The starting design was a 66-residue minibinder whose three helices lay against loops, strands and a helix of its target, a TonB-dependent receptor from Tamlana (possibly one domain of it).

Target sequence: MKHFLIALSFVFTGTLFAQNSNTISGELFDAELENTPLAFAEVLIKETGEKTLTNAEGSFKLNATQNTDYTLVFSFAGYDNKEVSIKTASKGNKTLKVMLHAKTISFEDLAMALAKAENKTTTPNN

Starting binder sequence: SEEEEELMKRVREIMHEVREERQKKVQEKVEGVEDEEEIFEIVYEVLPLGFMEKVMERIEELLKNL

A model of the two together, with the target as the first chain:
Amino acid sequence: MKHFLIALSFVFTGTLFAQNSNTISGELFDAELENTPLAFAEVLIKETGEKTLTNAEGSFKLNATQNTDYTLVFSFAGYDNKEVSIKTASKGNKTLKVMLHAKTISFEDLAMALAKAENKTTTPNN
Amino acid sequence: SEEEEELMKRVREIMHEVREERQKKVQEKVEGVEDEEEIFEIVYEVLPLGFMEKVMERIEELLKNL
């Protein structure tokens, strides 16, 4: 029975290891439309493969380790992917504010779409 | 030119509309779902998959009516 109390002291040292845990958190917005959050975007830690989705407010949280370099990959439908390199602090991190740029459709792409639309209406099969 | 700027604005609006329609569909489909893997699958199938193809389809329809 008294040897069990000594074994509990080893379990106590395990709680010190948990103090190295950290949380990466932030918000994801449209770069061009003021205060427009991007809901259901994917946020991936490249190094660990851990991922999450942004909520309706564009907010996200990911589990991490303090004093560690991470590469975050942000993906959203119709937006350019963005990679953000961060180093987690030994104490709490600042909330990230990340902006994504919507994909642009080039004039060349529009010209090709116009050509397809005209061919379908002006030159039927023959 | 002013006509080109108006066209680009309408193209951007189409993109916005397709996204909003898909976000609403995601929100409906994930209601009551608790499994995170299932939520990720729903989001991927509904929101990003085929997104630009759908946008281009609507742009072609817009141009057809000019």

Binder helix 1 ran along the target's loops, helix 2 covered strand residues including target F40 and L53, and helix 3 reached the helix bearing target A113 and L114. All structures were computed, and effects on binding were inferred from their modelled interfaces rather than measured. Residues belong to the binder unless marked as the target's.

The first mutant, M15I/R19W/M52E, was predicted to bind far worse. In helix 1, M15 had rested on target G78 and I105, and R19 on target F76 and Y79, while M52 in helix 3 only grazed the surface. No reliable complex emerged, so the new contacts were unknown.

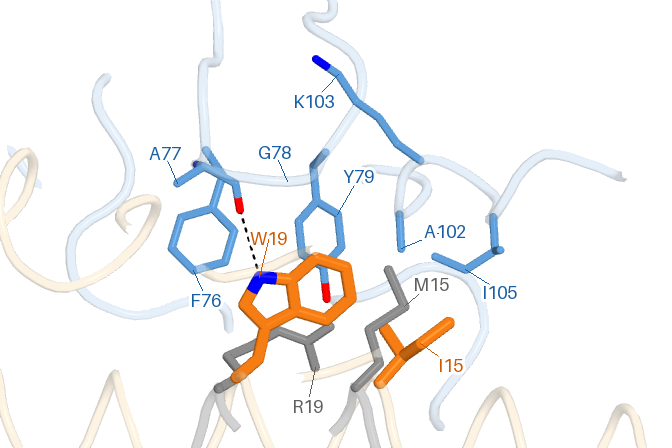
R19W and M15I near target F76, Y79 and I105, with old side chains gray, new ones orange and target residues blue. The close-ups each come from a single predicted structure, whose polar contacts are dashed; the text follows the consensus of the predictions, so the two can differ.

R19M/F40L/E60L had a strongly negative predicted effect. F40 in helix 2 had covered target K51, T52 and L53, and E60 in helix 3 had formed a salt bridge with target K120. Leucine cannot make that bridge, but the mutant's placement was too uncertain to assign a cause.

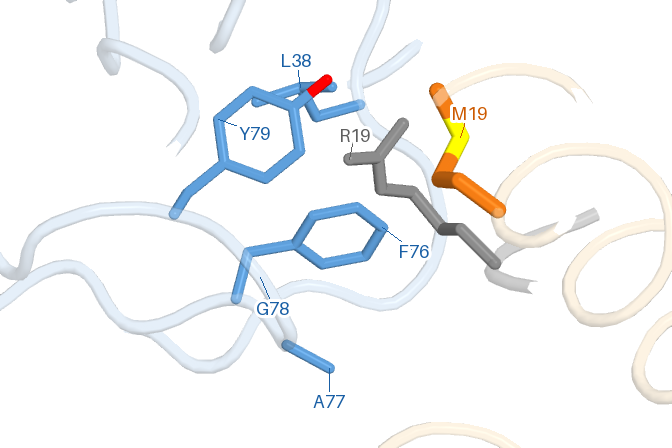
R19M beside target L38, F76 and Y79.

With L7R/V26N/F51W, binding was predicted to be much weaker. In helix 1, L7 had brushed target L110 and V26 had met target F40, while F51 in helix 3 lay on target A77 and G78. No convincing pose remained, perhaps because of the added polarity or bulk at these nonpolar contacts.

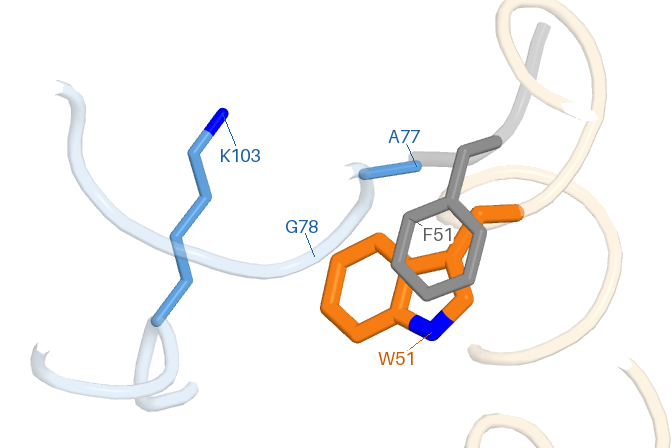
F51W with target A77, G78 and K103.

The R19Y/V26I/L47E mutant was predicted to bind far more weakly and could not be placed with confidence. L47 in helix 2 had nestled against target F40, F76 and A77, a hydrophobic patch where burying a carboxylate would probably be costly.

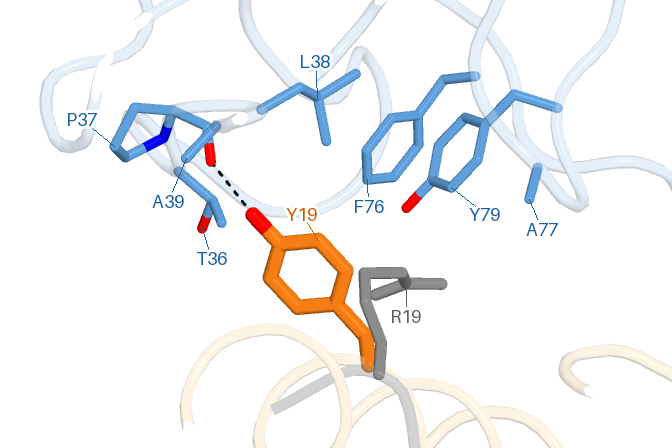
R19Y near target L38, F76 and Y79.

V11W/F40H/K64S left predicted binding about the same and was not kept. In helix 1, W11 extended valine's contact with target I105 to target K103 and T104. H40 retained the strand contacts, whereas S64 in helix 3 loosened the contact with target T121. Gains and losses may have cancelled.

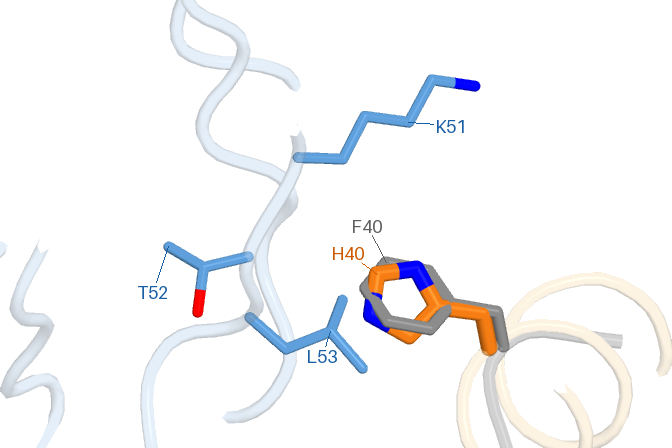
F40H against target K51, T52 and L53.

For the helix 3 swaps V55Y/I59T/L63F, the predicted effect was negative. Y55 engaged target I105 more fully and F63 added target L110, but T59 kept only a glancing contact with target A113. Elsewhere, L47 left target A77 and K64 left target T121, suggesting that the larger rings shifted the binder.

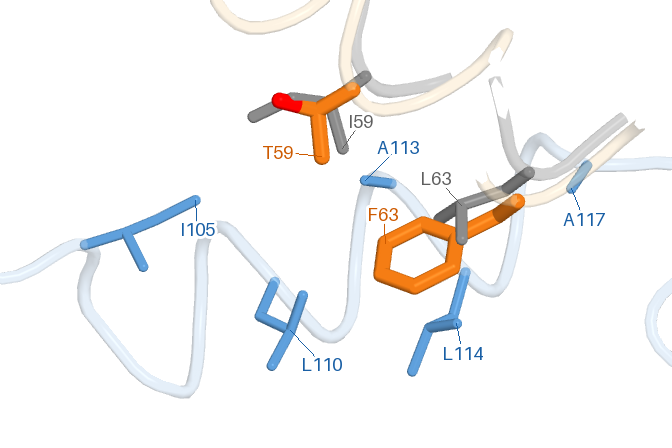
L63F and I59T near target L110, A113 and L114.

E4D/F40M/V43A was predicted to bind worse. M40 preserved the strand contacts, and D4 in helix 1 gave up only a faint contact with target F107. In helix 2, V43 had spanned target F40 and L53, whereas alanine scarcely reached the latter, so lost hydrophobic packing was a plausible cause.

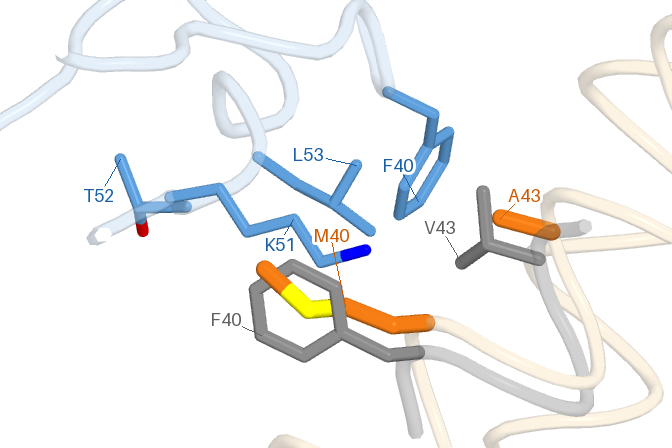
F40M and V43A facing target F40, K51, T52 and L53.

Combining R19I, F40S and M52I weakened predicted binding. I19 still lay against target F76 and Y79, but serine surrendered most of the strand contact and I52 had no stable partner. The uncovered strand seemed the likeliest liability.

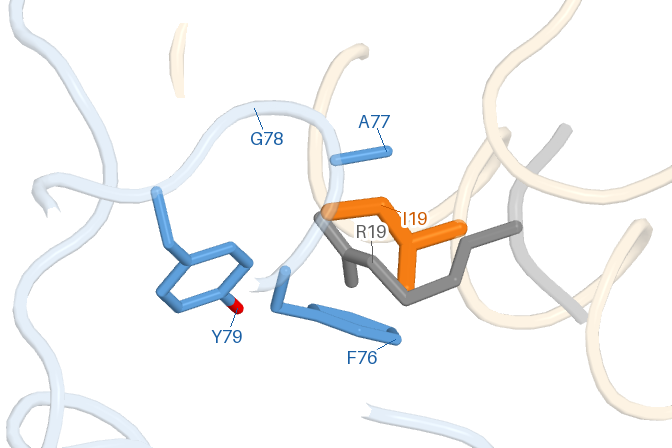
R19I beside target F76 and Y79.

The predicted effect of M15D/V43L/L47V was strongly negative. All three original side chains had supplied nonpolar packing, M15 on target G78 and I105 and the other two around target F40. Without a dependable pose, the new charge could not be separated from the altered shapes.

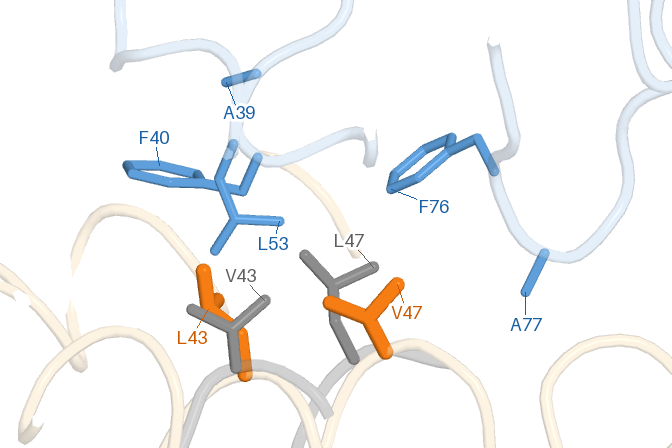
L47V and V43L near target F40, L53 and F76.

M15R/H16Y/P48M was predicted to bind more tightly and became the working design. R15 traded methionine's contacts for a salt bridge to target E32, packing on target A102 and a hydrogen bond to the backbone of target K103. Y16 in helix 1 and M48 in helix 2 settled onto target L33 and A77, respectively, which their predecessors had only skimmed. R19 also gained a salt bridge to target D30. Charge pairing with this acidic loop and fuller packing probably both helped.

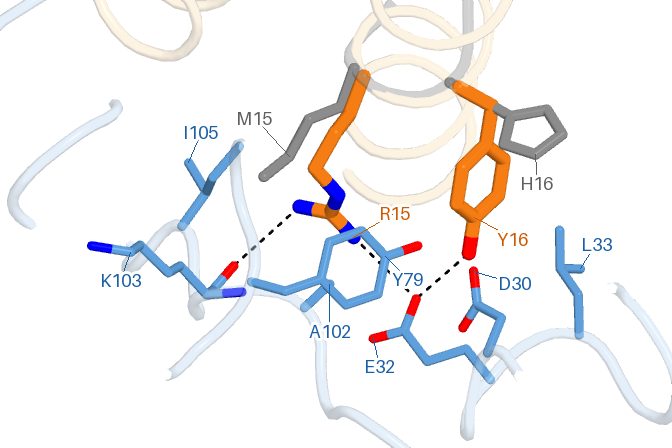
M15R and H16Y among target E32, L33, A102 and K103.

On this background, Q23S/L47V/K64E had a neutral predicted effect and was set aside. In helix 1, S23 exchanged a hydrogen bond to the backbone of target A39 for contact with target F40. V47 still reached target F76, and E64 removed a positive charge close to target K120, possibly offsetting the lost bond.

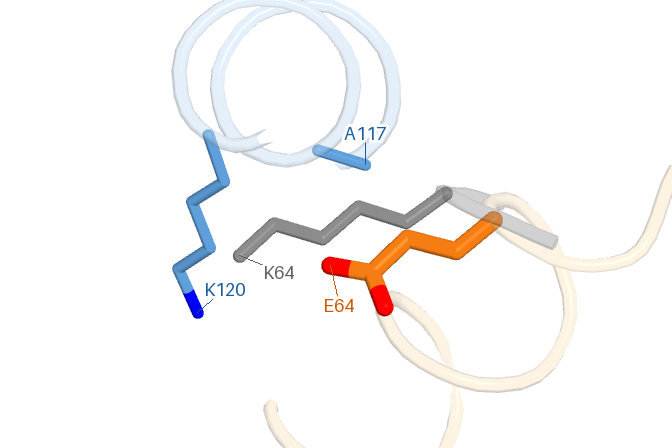
K64E near target A117 and K120.

Y16R/E37D/F40H was predicted to bind more weakly. R16 still met target L33, and position 37 in helix 2 had no lasting contact before or after. H40 held target L53 but lost target K51 and T52. Histidine had kept all three earlier, so its fit apparently depended on the rest of the binder.

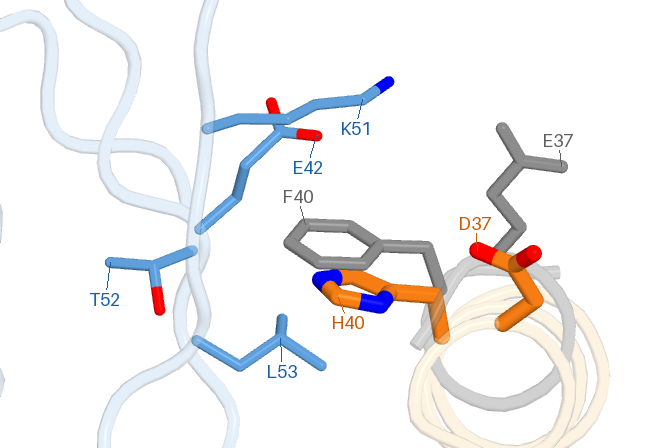
F40H and E37D with target E42, K51, T52 and L53.

Q23D/L47N/E60N produced a large negative predicted effect. D23 lost the backbone hydrogen bond to target A39, N47 no longer leaned on target F76, and N60 withdrew from target K116. These short polar side chains seemed to loosen all three helices at once.

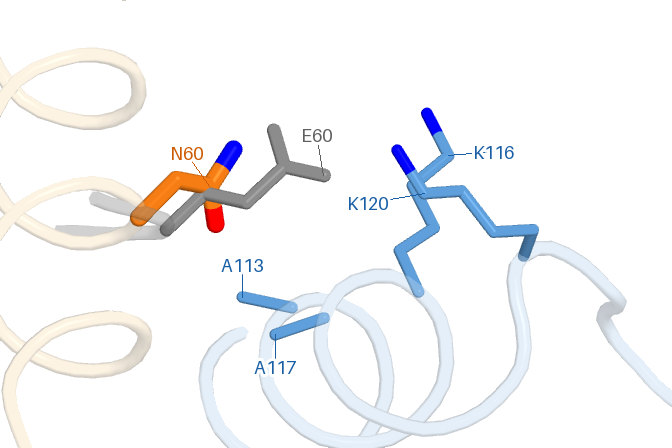
E60N beside target A113, K116 and K120.

The helix 1 mutant Y16V/Q23M/Q27L was predicted to bind much worse. V16 fell away from target L33 and M23 could not maintain the bond to target A39, although L27 retained glutamine's contact with target F40. R19 also lost its bridge to target D30, suggesting a poorer hold on the loops.

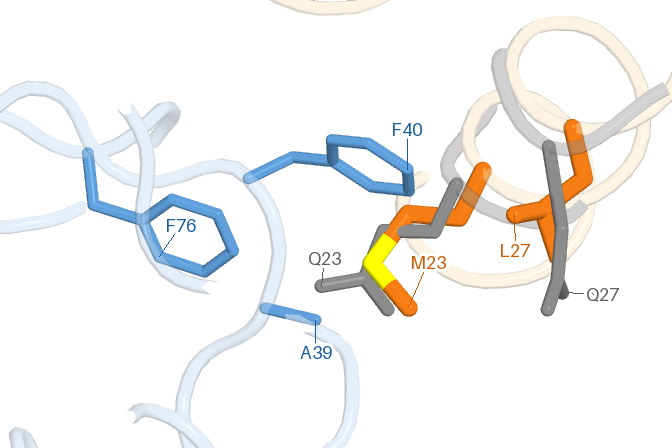
Q23M and Q27L near target A39, F40 and F76.

For R19I/K24A/V30I, all in helix 1, the predicted effect was positive, and the swaps joined the working design. I19 gave up arginine's salt bridge to target D30 and hydrogen bond to target Y79 but packed against the rings of target F76 and Y79, while Y16 gained a hydrogen bond to target D30. I30 reached target F40, which valine had not, and position 24 stayed off the interface. R19I had also appeared in a mutant predicted to bind worse, so the accompanying residues probably mattered.

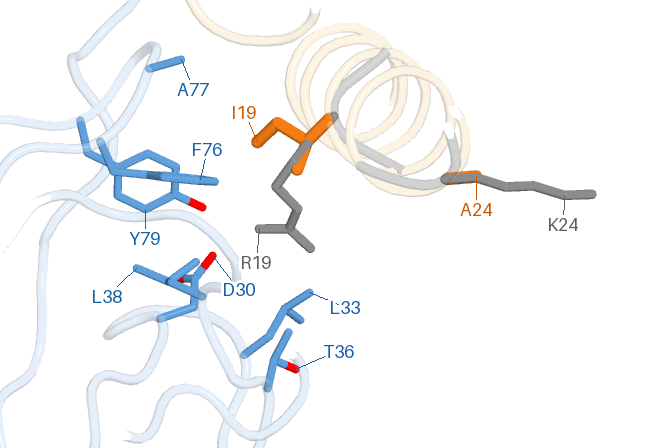
R19I and K24A with target D30, F76 and Y79.

Q23W/L47I/K64F was predicted to bind far more weakly, and no trustworthy pose was obtained. L47 had contacted target F76 and A77, and K64 target A117. Tryptophan may have been too bulky where Q23 approached the backbone of target A39.

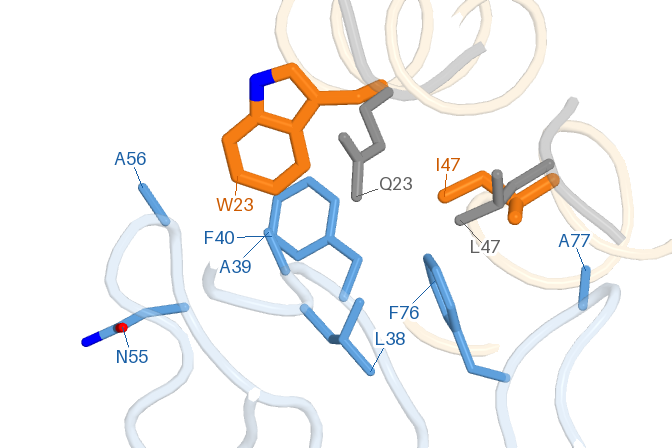
Q23W and L47I near target A39, F40, F76 and A77.

Restoring three starting residues through Y16H/I19R/M48P made predicted binding worse. R19 recovered its bridge to target D30, but H16 lacked tyrosine's hydrogen bonds to target D30 and E32, and proline lost most of methionine's packing on target F76 and A77. The bridge apparently did not compensate.

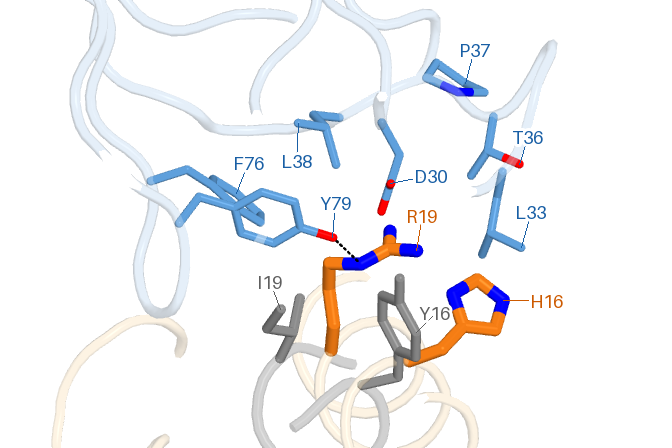
I19R and Y16H beside target D30, L33, F76 and Y79.

With Q27E/K64R/N65S, predicted binding was essentially unchanged, and the working design was retained. E27 lay more fully against target F40, R64 met target A117 as lysine had, and position 65 near the end of helix 3 remained without a stable partner.

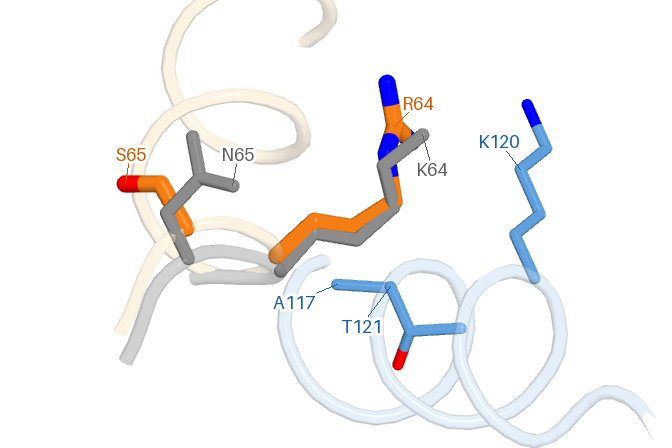
K64R and N65S near target A117, K120 and T121.

F40E/E60H/L63R was predicted to bind far worse. E40 formed a salt bridge with target K51 but lost target T52 and L53, R63 bridged to target E118 but lost target A113, and H60 moved from target K116 to A117. The new ion pairs appeared to be poor substitutes for hydrophobic packing.

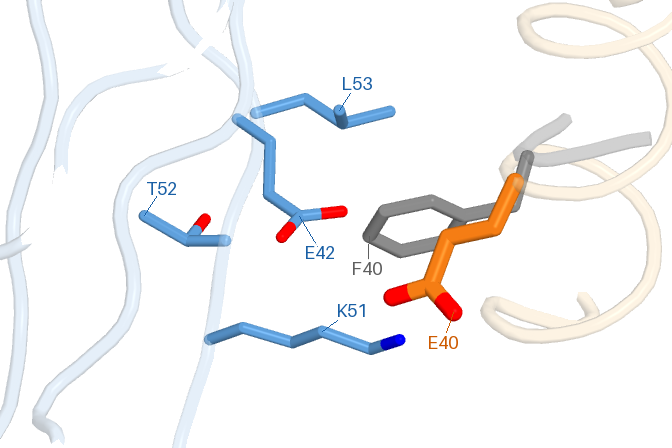
F40E facing target E42, K51, T52 and L53.

The best design carried M15R, H16Y, R19I, K24A, V30I and P48M. It had a confidently modelled interface and was predicted to bind far better than the start.

Final binder sequence: SEEEEELMKRVREIRYEVIEERQAKVQEKIEGVEDEEEIFEIVYEVLMLGFMEKVMERIEELLKNL

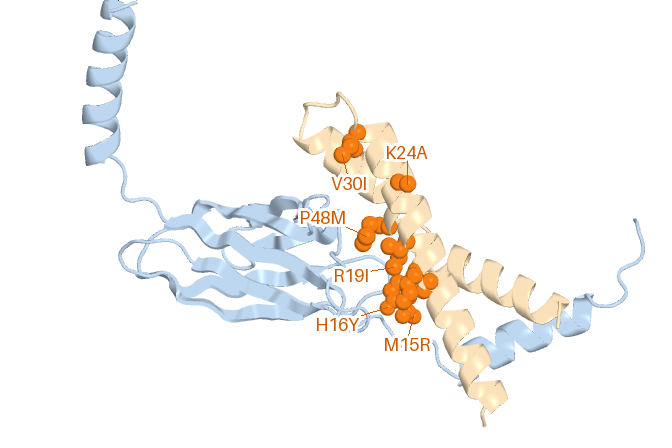
The final complex, with the target pale blue, the binder pale orange and side chains that differ from the start as orange spheres.

Overall, the predictions favored a hydrophobic face with polar partners for the target's acidic loop, although no swap was tested alone. Nonpolar side chains at binder positions 19, 47, 48 and 51 covered the target loop from F76 to Y79, aliphatic ones at 26, 30 and 43 surrounded target F40, and phenylalanine at 40 spanned target K51 to L53. V11 and L63 extended this face to target I105 and L114. Arginine at 15 and tyrosine at 16 suited target E32 and D30, and glutamine at 23 reached the backbone of target A39, though serine was tolerated in one combination. Position 64 accepted several side chains. The predictions disfavored combinations that put polar residues at 47, small ones at 40 or 43, bulky nonpolar ones at 23, or charges in place of the packing at 40 and 63.